# Designing an antibody Fv against a bacterial tetratricopeptide repeat protein

The target, a bacterial tetratricopeptide repeat protein or one domain of it: MNLDQFQASLDGDQPPEDFASALLVLWYEAKGQWERAHQIAQSMSDPEGAILHAFLHRVEGDLSNAGYWYRRAGQAPFEGSLQQERETLLQRFL

The starting Fv, with heavy (HC) and light (LC) chains each numbered sequentially: VH: QVQLVQSGGEVKKPGASVKVSCKASGYTSTSFTLSWVRQAPGQGLEWMGWIKFYSGKANYEQKFQGRVTMTTDTSTGTAYMELRSLTSDDTAVYYCARFVVSDDSSSTNDLSMVWGQGTTVTVSS VL: DIQLTQSPDSLAVSLGERATINCKSSQSLDDDDDGYYILAWYQQKPGQPPKLLIYWHDKRASGVPDRFSGSGSGTDFTLTISSLQAEDVAVYYCQQEGRDTSTFGGGTKVDIK

Structure prediction before any mutation:
Amino acid sequence: MNLDQFQASLDGDQPPEDFASALLVLWYEAKGQWERAHQIAQSMSDPEGAILHAFLHRVEGDLSNAGYWYRRAGQAPFEGSLQQERETLLQRFL
Amino acid sequence: QVQLVQSGGEVKKPGASVKVSCKASGYTSTSFTLSWVRQAPGQGLEWMGWIKFYSGKANYEQKFQGRVTMTTDTSTGTAYMELRSLTSDDTAVYYCARFVVSDDSSSTNDLSMVWGQGTTVTVSS
Amino acid sequence: DIQLTQSPDSLAVSLGERATINCKSSQSLDDDDDGYYILAWYQQKPGQPPKLLIYWHDKRASGVPDRFSGSGSGTDFTLTISSLQAEDVAVYYCQQEGRDTSTFGGGTKVDIK
């Protein structure tokens, strides 16, 4: 699956059945279903869970929690727009 | 564009309560963290607490524990701050505020903060 | 429970000169496994809400001119305006934001000398 196919999947009401947890987090976030995305990220192993968790806190504007989760993932806070971070995460997990 | 629009100013007597509303508009995200900050005339900024819009989970500064309640109504996109047992020391402008991270891929500095216009609460006998 | 002390309380600086504002925390804001803190700086003009200048200690917010910079760590933080302009006359506040609670400094009024 590529980025264009991921984007097209957002026209549907359900995520593709073969999405792993990381893609489900990104799919639900893109659909505006933050709480569902957050529950899935919480169940994931670090560092993948932590970096997705940090992104979700950045989406909600909780910068101190975002920073905590970036550190737990072993990386600096993302510098850029939410769309830039979302695309970076998609490139990592597709 | 994201905006926070607050309810109008109020005059209250000591012992009363006030409930200030803060409506978010121009925003499509279903979750955000909202802070409440007040400023007495001629004084500095005082943080009161935050609320997570999606869960209703709130955390209050110790000074306000037991006197403040923050709530949200997700169906209208509105947050509320209620302060009880008012005294003249509660005369202030009350602000709601939140960080906004840009979702525009063309920006290089992607964080701003949106403040409501402020709600003046005057407590006098 | 973290207190922030700003100094000076007021400052007068000539146009084009450097203005320096200090913020001191009652405890270290260095991050560790148990805590993560954000030090931010705000500008406020009369009759207006505050405006975010700096977040995460030294990052400029969207639209903030590069004459504004933040620095510091531990307990000592600084906002610098490298070349004061007329529109920079305001009160400046530091803020710490932990994961649960937040505190503002008392403010520093900046005027033109």

Every structure and binding outcome here comes from computation, and none from measurement.

## The central loop and its flanks

HC Phe99, in CDR-H3, rests against target Gly61 and Leu63, where a loop runs into a helix. What happens on changing HC phenylalanine 99 to tyrosine?

Prediction: The substitution is predicted to be beneficial, and this variant becomes the parent, the design on which further substitutions are made. The tyrosine keeps the Leu63 contact, though not Gly61 in this model. Elsewhere, the LC Asp33 backbone gains a hydrogen bond to target Arg71, and LC Glu97 no longer sits close to the like-charged target Asp62. The hydroxyl finds no target partner, so the benefit may be indirect.

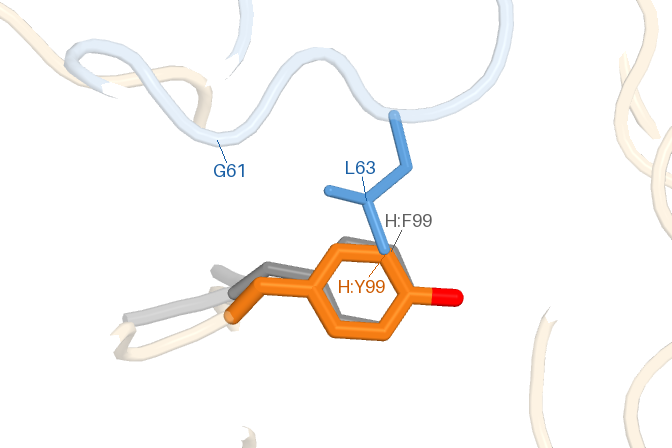
HC phenylalanine 99 (gray) to tyrosine (orange), with target Gly61 and Leu63 in blue. These views use one predicted model apiece and draw its polar contacts as dashes; only those that persist from model to model count as bonds in the text.

LC Asp32, in CDR-L1, hydrogen-bonds to target Arg71 through its backbone. What follows from changing LC aspartate 32 to glycine?

Prediction: This is predicted to be deleterious, so the parent stays. Glycine keeps the backbone bond, but neighbouring LC Asp31 loses its packing and salt bridge with Arg71, and HC Thr33 loses a hydrogen bond to target Glu60. A more flexible loop may position Asp31 less well.

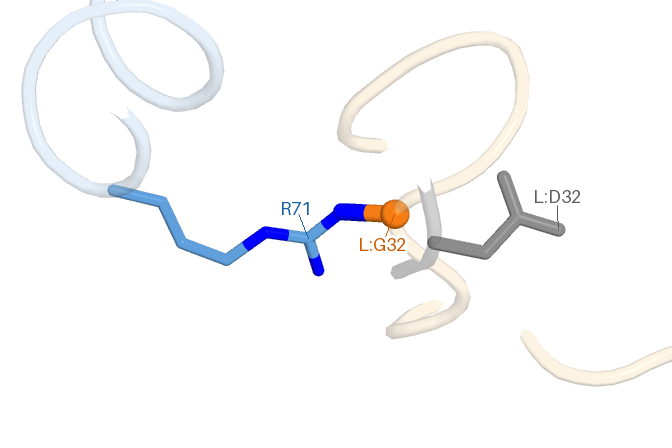
LC aspartate 32 to glycine, beside target Arg71.

In CDR-L2, LC Lys59 lies against target Glu79 and forms a salt bridge with it. How does the design respond to changing LC lysine 59 to tyrosine?

Prediction: A deleterious effect is predicted. The tyrosine meets target Pro77 and Glu79 and hydrogen-bonds to the Pro77 backbone, while LC Tyr55 and Trp56 gain contacts. These apparently cannot repay the loss of the salt bridge and of LC backbone bonds to target Arg71 and Asn65.

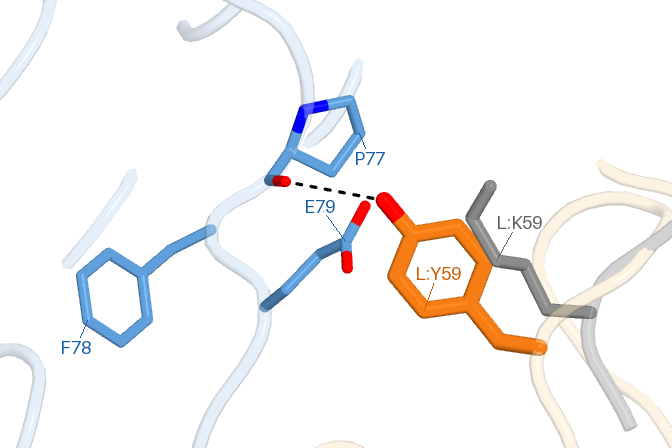
LC lysine 59 to tyrosine, with target Pro77, Phe78 and Glu79.

HC Asp110, in CDR-H3, touches target Gly80 and hydrogen-bonds to the Ser81 backbone, while the backbone of LC Gly35, in CDR-L1, bonds to target Arg71. What if we change HC aspartate 110 to tyrosine and LC glycine 35 to arginine?

Prediction: Together they are predicted to be beneficial, and both enter the parent. HC Tyr110 lies across target Glu79 and Gly80, whereas LC Arg35 makes no lasting target contact, and both old hydrogen bonds disappear. Replacing an acid near Glu79 with a broad ring plausibly helps, but neither substitution is tested alone.

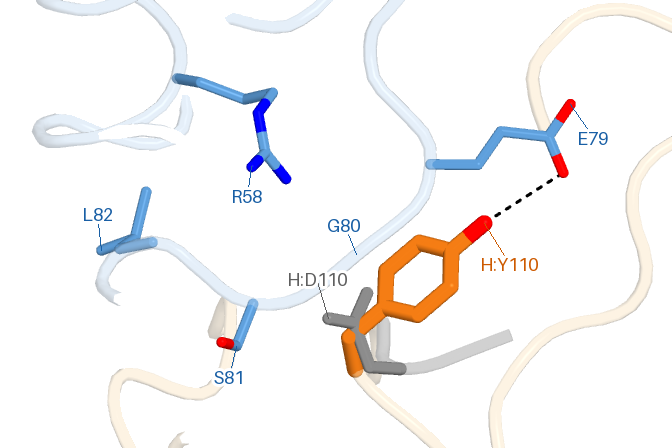
HC aspartate 110 to tyrosine, with target Arg58 and Glu79 through Leu82.

LC Arg99, in CDR-L3, stretches along target Ser64, Asn65 and Tyr68 and hydrogen-bonds to Asn65. What comes of changing LC arginine 99 to serine?

Prediction: Serine is predicted to be deleterious here. It only grazes Ser64, and is probably too short to reach the helix surface that arginine covers.

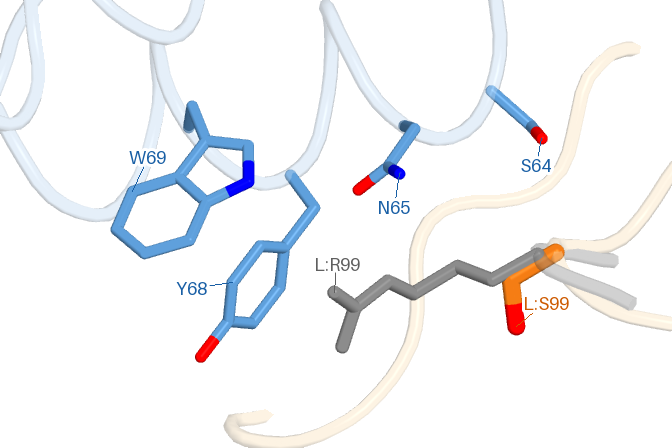
LC arginine 99 to serine, facing target Ser64, Asn65, Tyr68 and Trp69.

## The HC loops and the target backbone

In CDR-H1, HC Ser29 brushes target Val59, and HC Phe32 brushes target Glu60. What would you expect from changing HC serine 29 to aspartate and HC phenylalanine 32 to leucine?

Prediction: The pair is predicted to be deleterious, and neither is kept. Asp29 has no stable target contact, and Leu32 still only brushes Glu60, so the contacts do not explain the result. Added negative charge near an acidic surface, or poorer support within the loop, could be responsible.

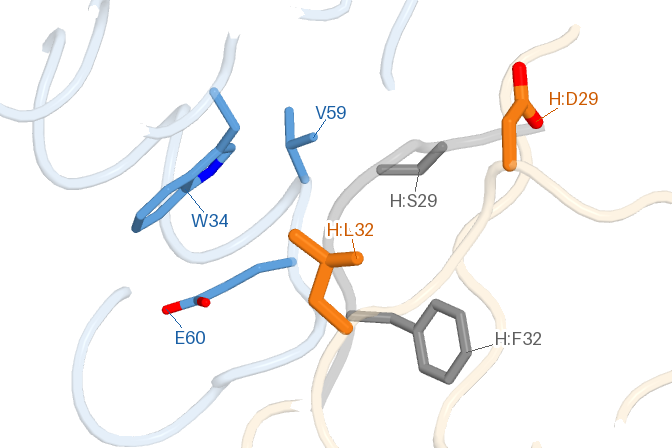
HC serine 29 to aspartate and phenylalanine 32 to leucine, near target Trp34, Val59 and Glu60.

Next along that loop, HC Thr33 shares a backbone-to-backbone hydrogen bond with target Glu60. What does changing HC threonine 33 to proline do?

Prediction: It is predicted to be strongly deleterious. Proline rests on target Gly61, but the backbone bond is gone, and HC Ser31, Tyr99 and Val101 lose their respective contacts with target Trp34, Gly61 and Arg58. New contacts from HC Trp50 and Tyr110 do not compensate. Proline lacks an amide hydrogen and restricts the backbone, which likely breaks the pairing and shifts the surrounding residues.

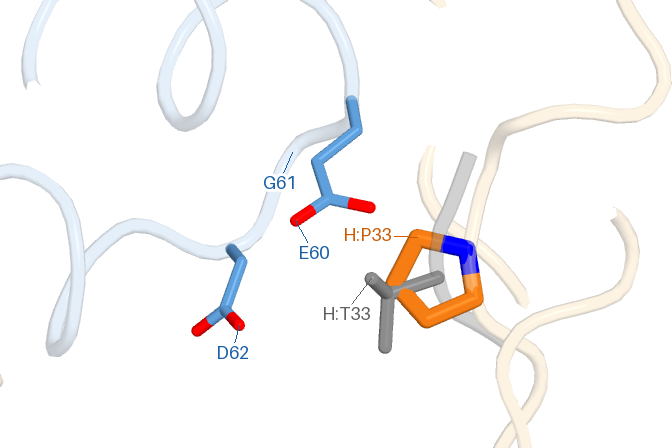
HC threonine 33 to proline, against target Glu60, Gly61 and Asp62.

HC Ser102, in CDR-H3, also pairs backbone to backbone, in this case with target Leu82. How about changing HC serine 102 to arginine?

Prediction: This one is predicted to be neutral, and the parent keeps serine. The Leu82 bond survives, and the HC Ser106 backbone gains a bond to target Ser81. A main-chain contact probably leaves some freedom in the choice of side chain.

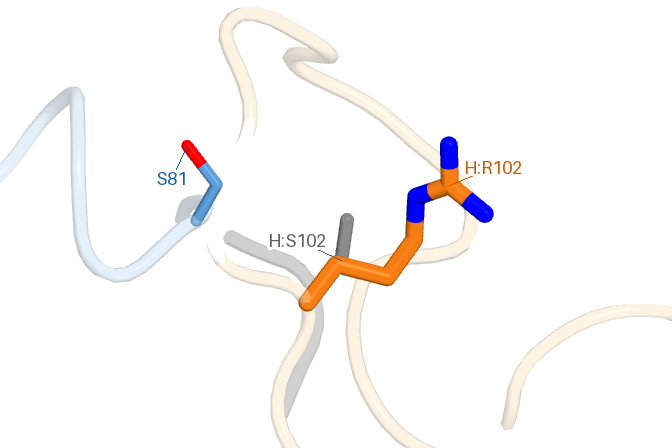
HC serine 102 to arginine, near target Ser81.

## The LC and the helix from Leu63 to Arg71

The ring of LC Tyr36, in CDR-L1, covers target Ser64, Gly67 and Tyr68. What is the effect of changing LC tyrosine 36 to glutamine?

Prediction: The change is predicted to be deleterious. Glutamine touches the same residues and even adds a hydrogen bond to target Arg71. A flat ring probably fills the shallow surface over Gly67 better than a flexible polar chain, and an exposed hydrogen bond must compete with water.

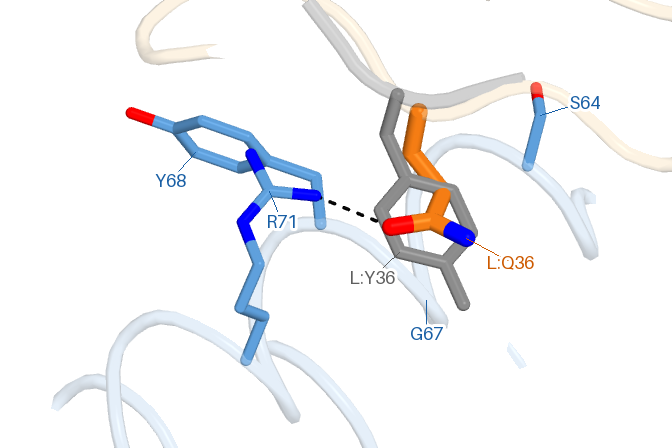
LC tyrosine 36 to glutamine, over target Ser64, Gly67, Tyr68 and Arg71.

Recall that HC Phe32 skims target Glu60, while LC Arg99 engages target Ser64, Asn65 and Tyr68. Where do we land by changing HC phenylalanine 32 to tyrosine and LC arginine 99 to proline?

Prediction: The combination is predicted to be deleterious. HC Tyr32 still skims Glu60, and LC Pro99 hardly reaches Ser64, although the LC Tyr36 backbone gains a bond to that serine. Losing the arginine's contacts is the likely cost, as in the earlier serine variant, but the HC substitution may contribute.

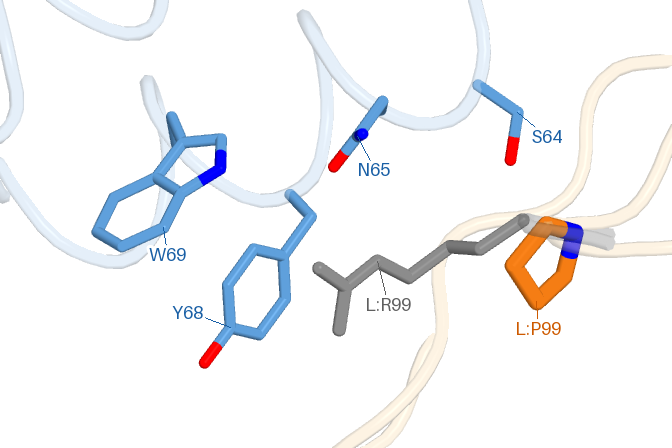
LC arginine 99 to proline, facing target Ser64, Asn65, Tyr68 and Trp69.

LC Tyr55, a framework residue, makes only glancing contact with target Leu63. What happens if we change LC tyrosine 55 to arginine?

Prediction: The effect is predicted to be neutral, and the parent is unchanged. Arginine settles against Leu63 and the LC Arg99 backbone bonds to target Asn65, but HC Tyr99 loses the contact with target Gly61 that it has in the current parent. Gains and losses may simply cancel.

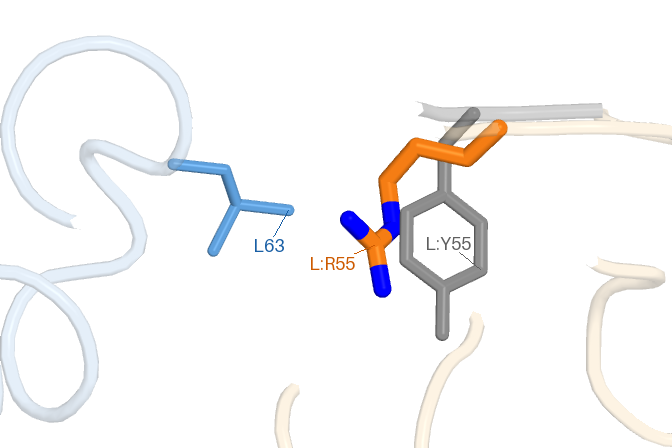
LC tyrosine 55 to arginine, beside target Leu63.

## The side chains of CDR-H1 and CDR-H3

HC Ser31 sits against target Trp34 and hydrogen-bonds to Glu60, while HC Ser102 pairs with the target Leu82 backbone. What results from changing HC serine 31 to tyrosine and HC serine 102 to leucine?

Prediction: These substitutions are predicted to be deleterious together. Tyr31 keeps the Trp34 contact but loses the Glu60 bond, while Leu102 keeps its backbone pairing. HC Tyr99 and Val101 also slip off target Gly61 and Arg58. Since position 102 tolerates arginine, suspicion falls on the bulk at 31, though this variant cannot separate the two.

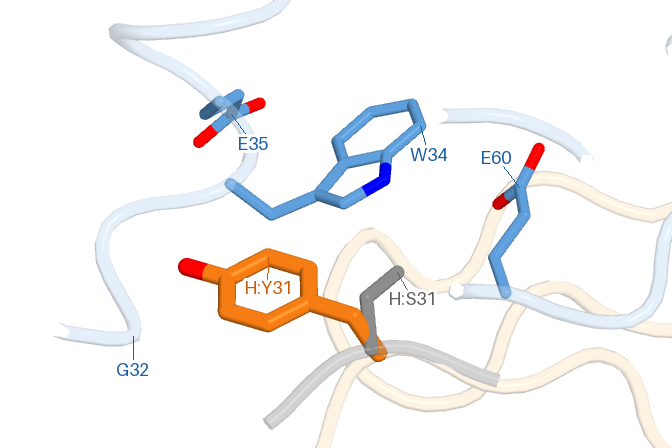
HC serine 31 to tyrosine, among target Gly32, Trp34, Glu35 and Glu60.

Return to HC Ser29 and its light touch on target Val59. How does the design fare on changing HC serine 29 to valine?

Prediction: Valine is predicted to be neutral and is not carried forward. It makes no persistent target contact, which suggests that the serine's touch contributes little.

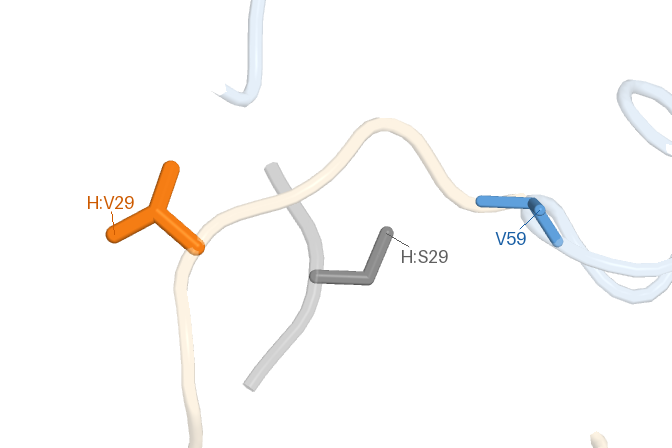
HC serine 29 to valine, near target Val59.

HC Tyr99 lies on target Gly61 and Leu63, while HC Asp103 forms a salt bridge with target Arg86 and a hydrogen bond to the Gln83 backbone. What about changing HC tyrosine 99 to arginine and HC aspartate 103 to leucine?

Prediction: The double substitution is predicted to be deleterious. HC Arg99 scarcely reaches Gly61 and Leu63, and Leu103 trades both polar interactions for contact with target Leu82. HC Val101 and Tyr110 lose packing as well. The missing ring, the missing salt bridge or both could account for the decline.

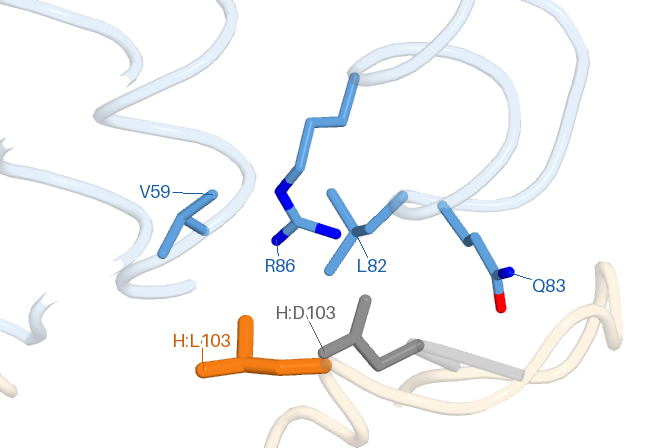
HC aspartate 103 to leucine, with target Val59, Leu82, Gln83 and Arg86.

HC Ser29 still grazes target Val59, and HC Thr33 holds its backbone bond to target Glu60. What do you expect from changing HC serine 29 to arginine and HC threonine 33 to lysine?

Prediction: The two are predicted to be beneficial together, and both are kept. Arg29 rests on Val59 and forms a salt bridge with target Glu29, despite approaching the like-charged target Arg86. Lys33 preserves the backbone bond and adds packing and a salt bridge with target Asp62. Better charge matching is the likely reason, although the share of each substitution is unknown.

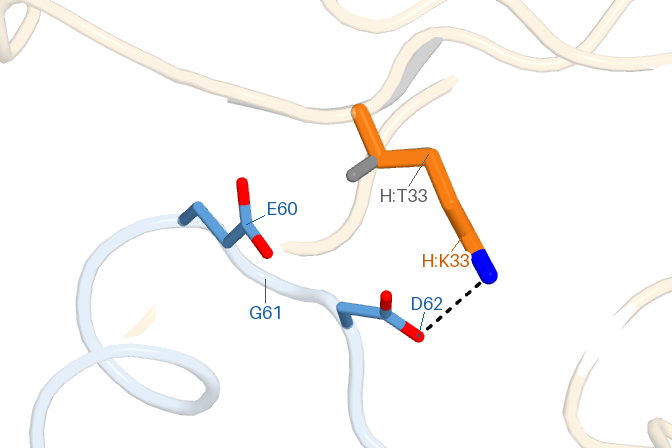
HC threonine 33 to lysine, against target Glu60, Gly61 and Asp62.

## The whole interface

That last variant is the best overall, and is predicted to be far better than the start. It carries HC Arg29, Lys33, Tyr99 and Tyr110, together with LC Arg35.

Its sequence: VH: QVQLVQSGGEVKKPGASVKVSCKASGYTRTSFKLSWVRQAPGQGLEWMGWIKFYSGKANYEQKFQGRVTMTTDTSTGTAYMELRSLTSDDTAVYYCARYVVSDDSSSTNYLSMVWGQGTTVTVSS VL: DIQLTQSPDSLAVSLGERATINCKSSQSLDDDDDRYYILAWYQQKPGQPPKLLIYWHDKRASGVPDRFSGSGSGTDFTLTISSLQAEDVAVYYCQQEGRDTSTFGGGTKVDIK

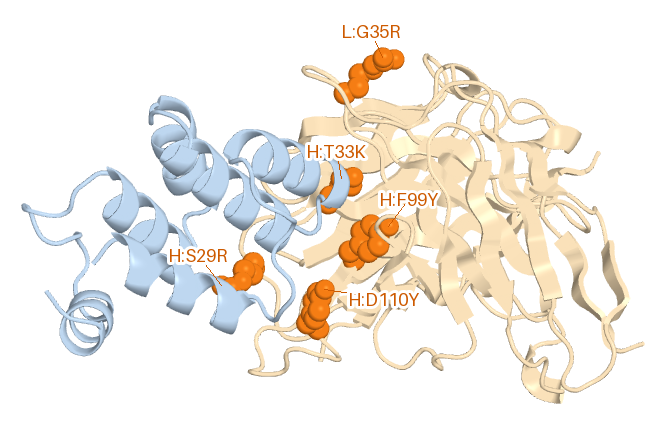
The final complex, with the target pale blue, the binder pale orange and the side chains that differ from the start as orange spheres.

So what does this target want? The predictions favor charges matched patch by patch. Basic HC Arg29, Lys33 and Lys52 meet the target acids Glu29, Glu60 and Asp62, and LC Lys59 meets target Glu79. Acidic HC Asp103 and LC Asp31 answer target Arg86 and Arg71.

Between these charges, the predictions favor broad side chains: tyrosine at HC 99 against target Leu63, tyrosine at LC 36 over target Gly67, and a long arginine at LC 99 along target Asn65 and Tyr68. Tyrosine at HC 110 and a small hydrogen-bonding residue at HC 31 also appear suitable, though that evidence comes from paired substitutions.

Backbone pairing at HC 33 and 102 is compatible with long side chains, but proline at HC 33 is the clearest thing to avoid. The predictions also disfavor glycine at LC 32, short residues at LC 99, and giving up a salt bridge or a well-seated ring merely to add other contacts.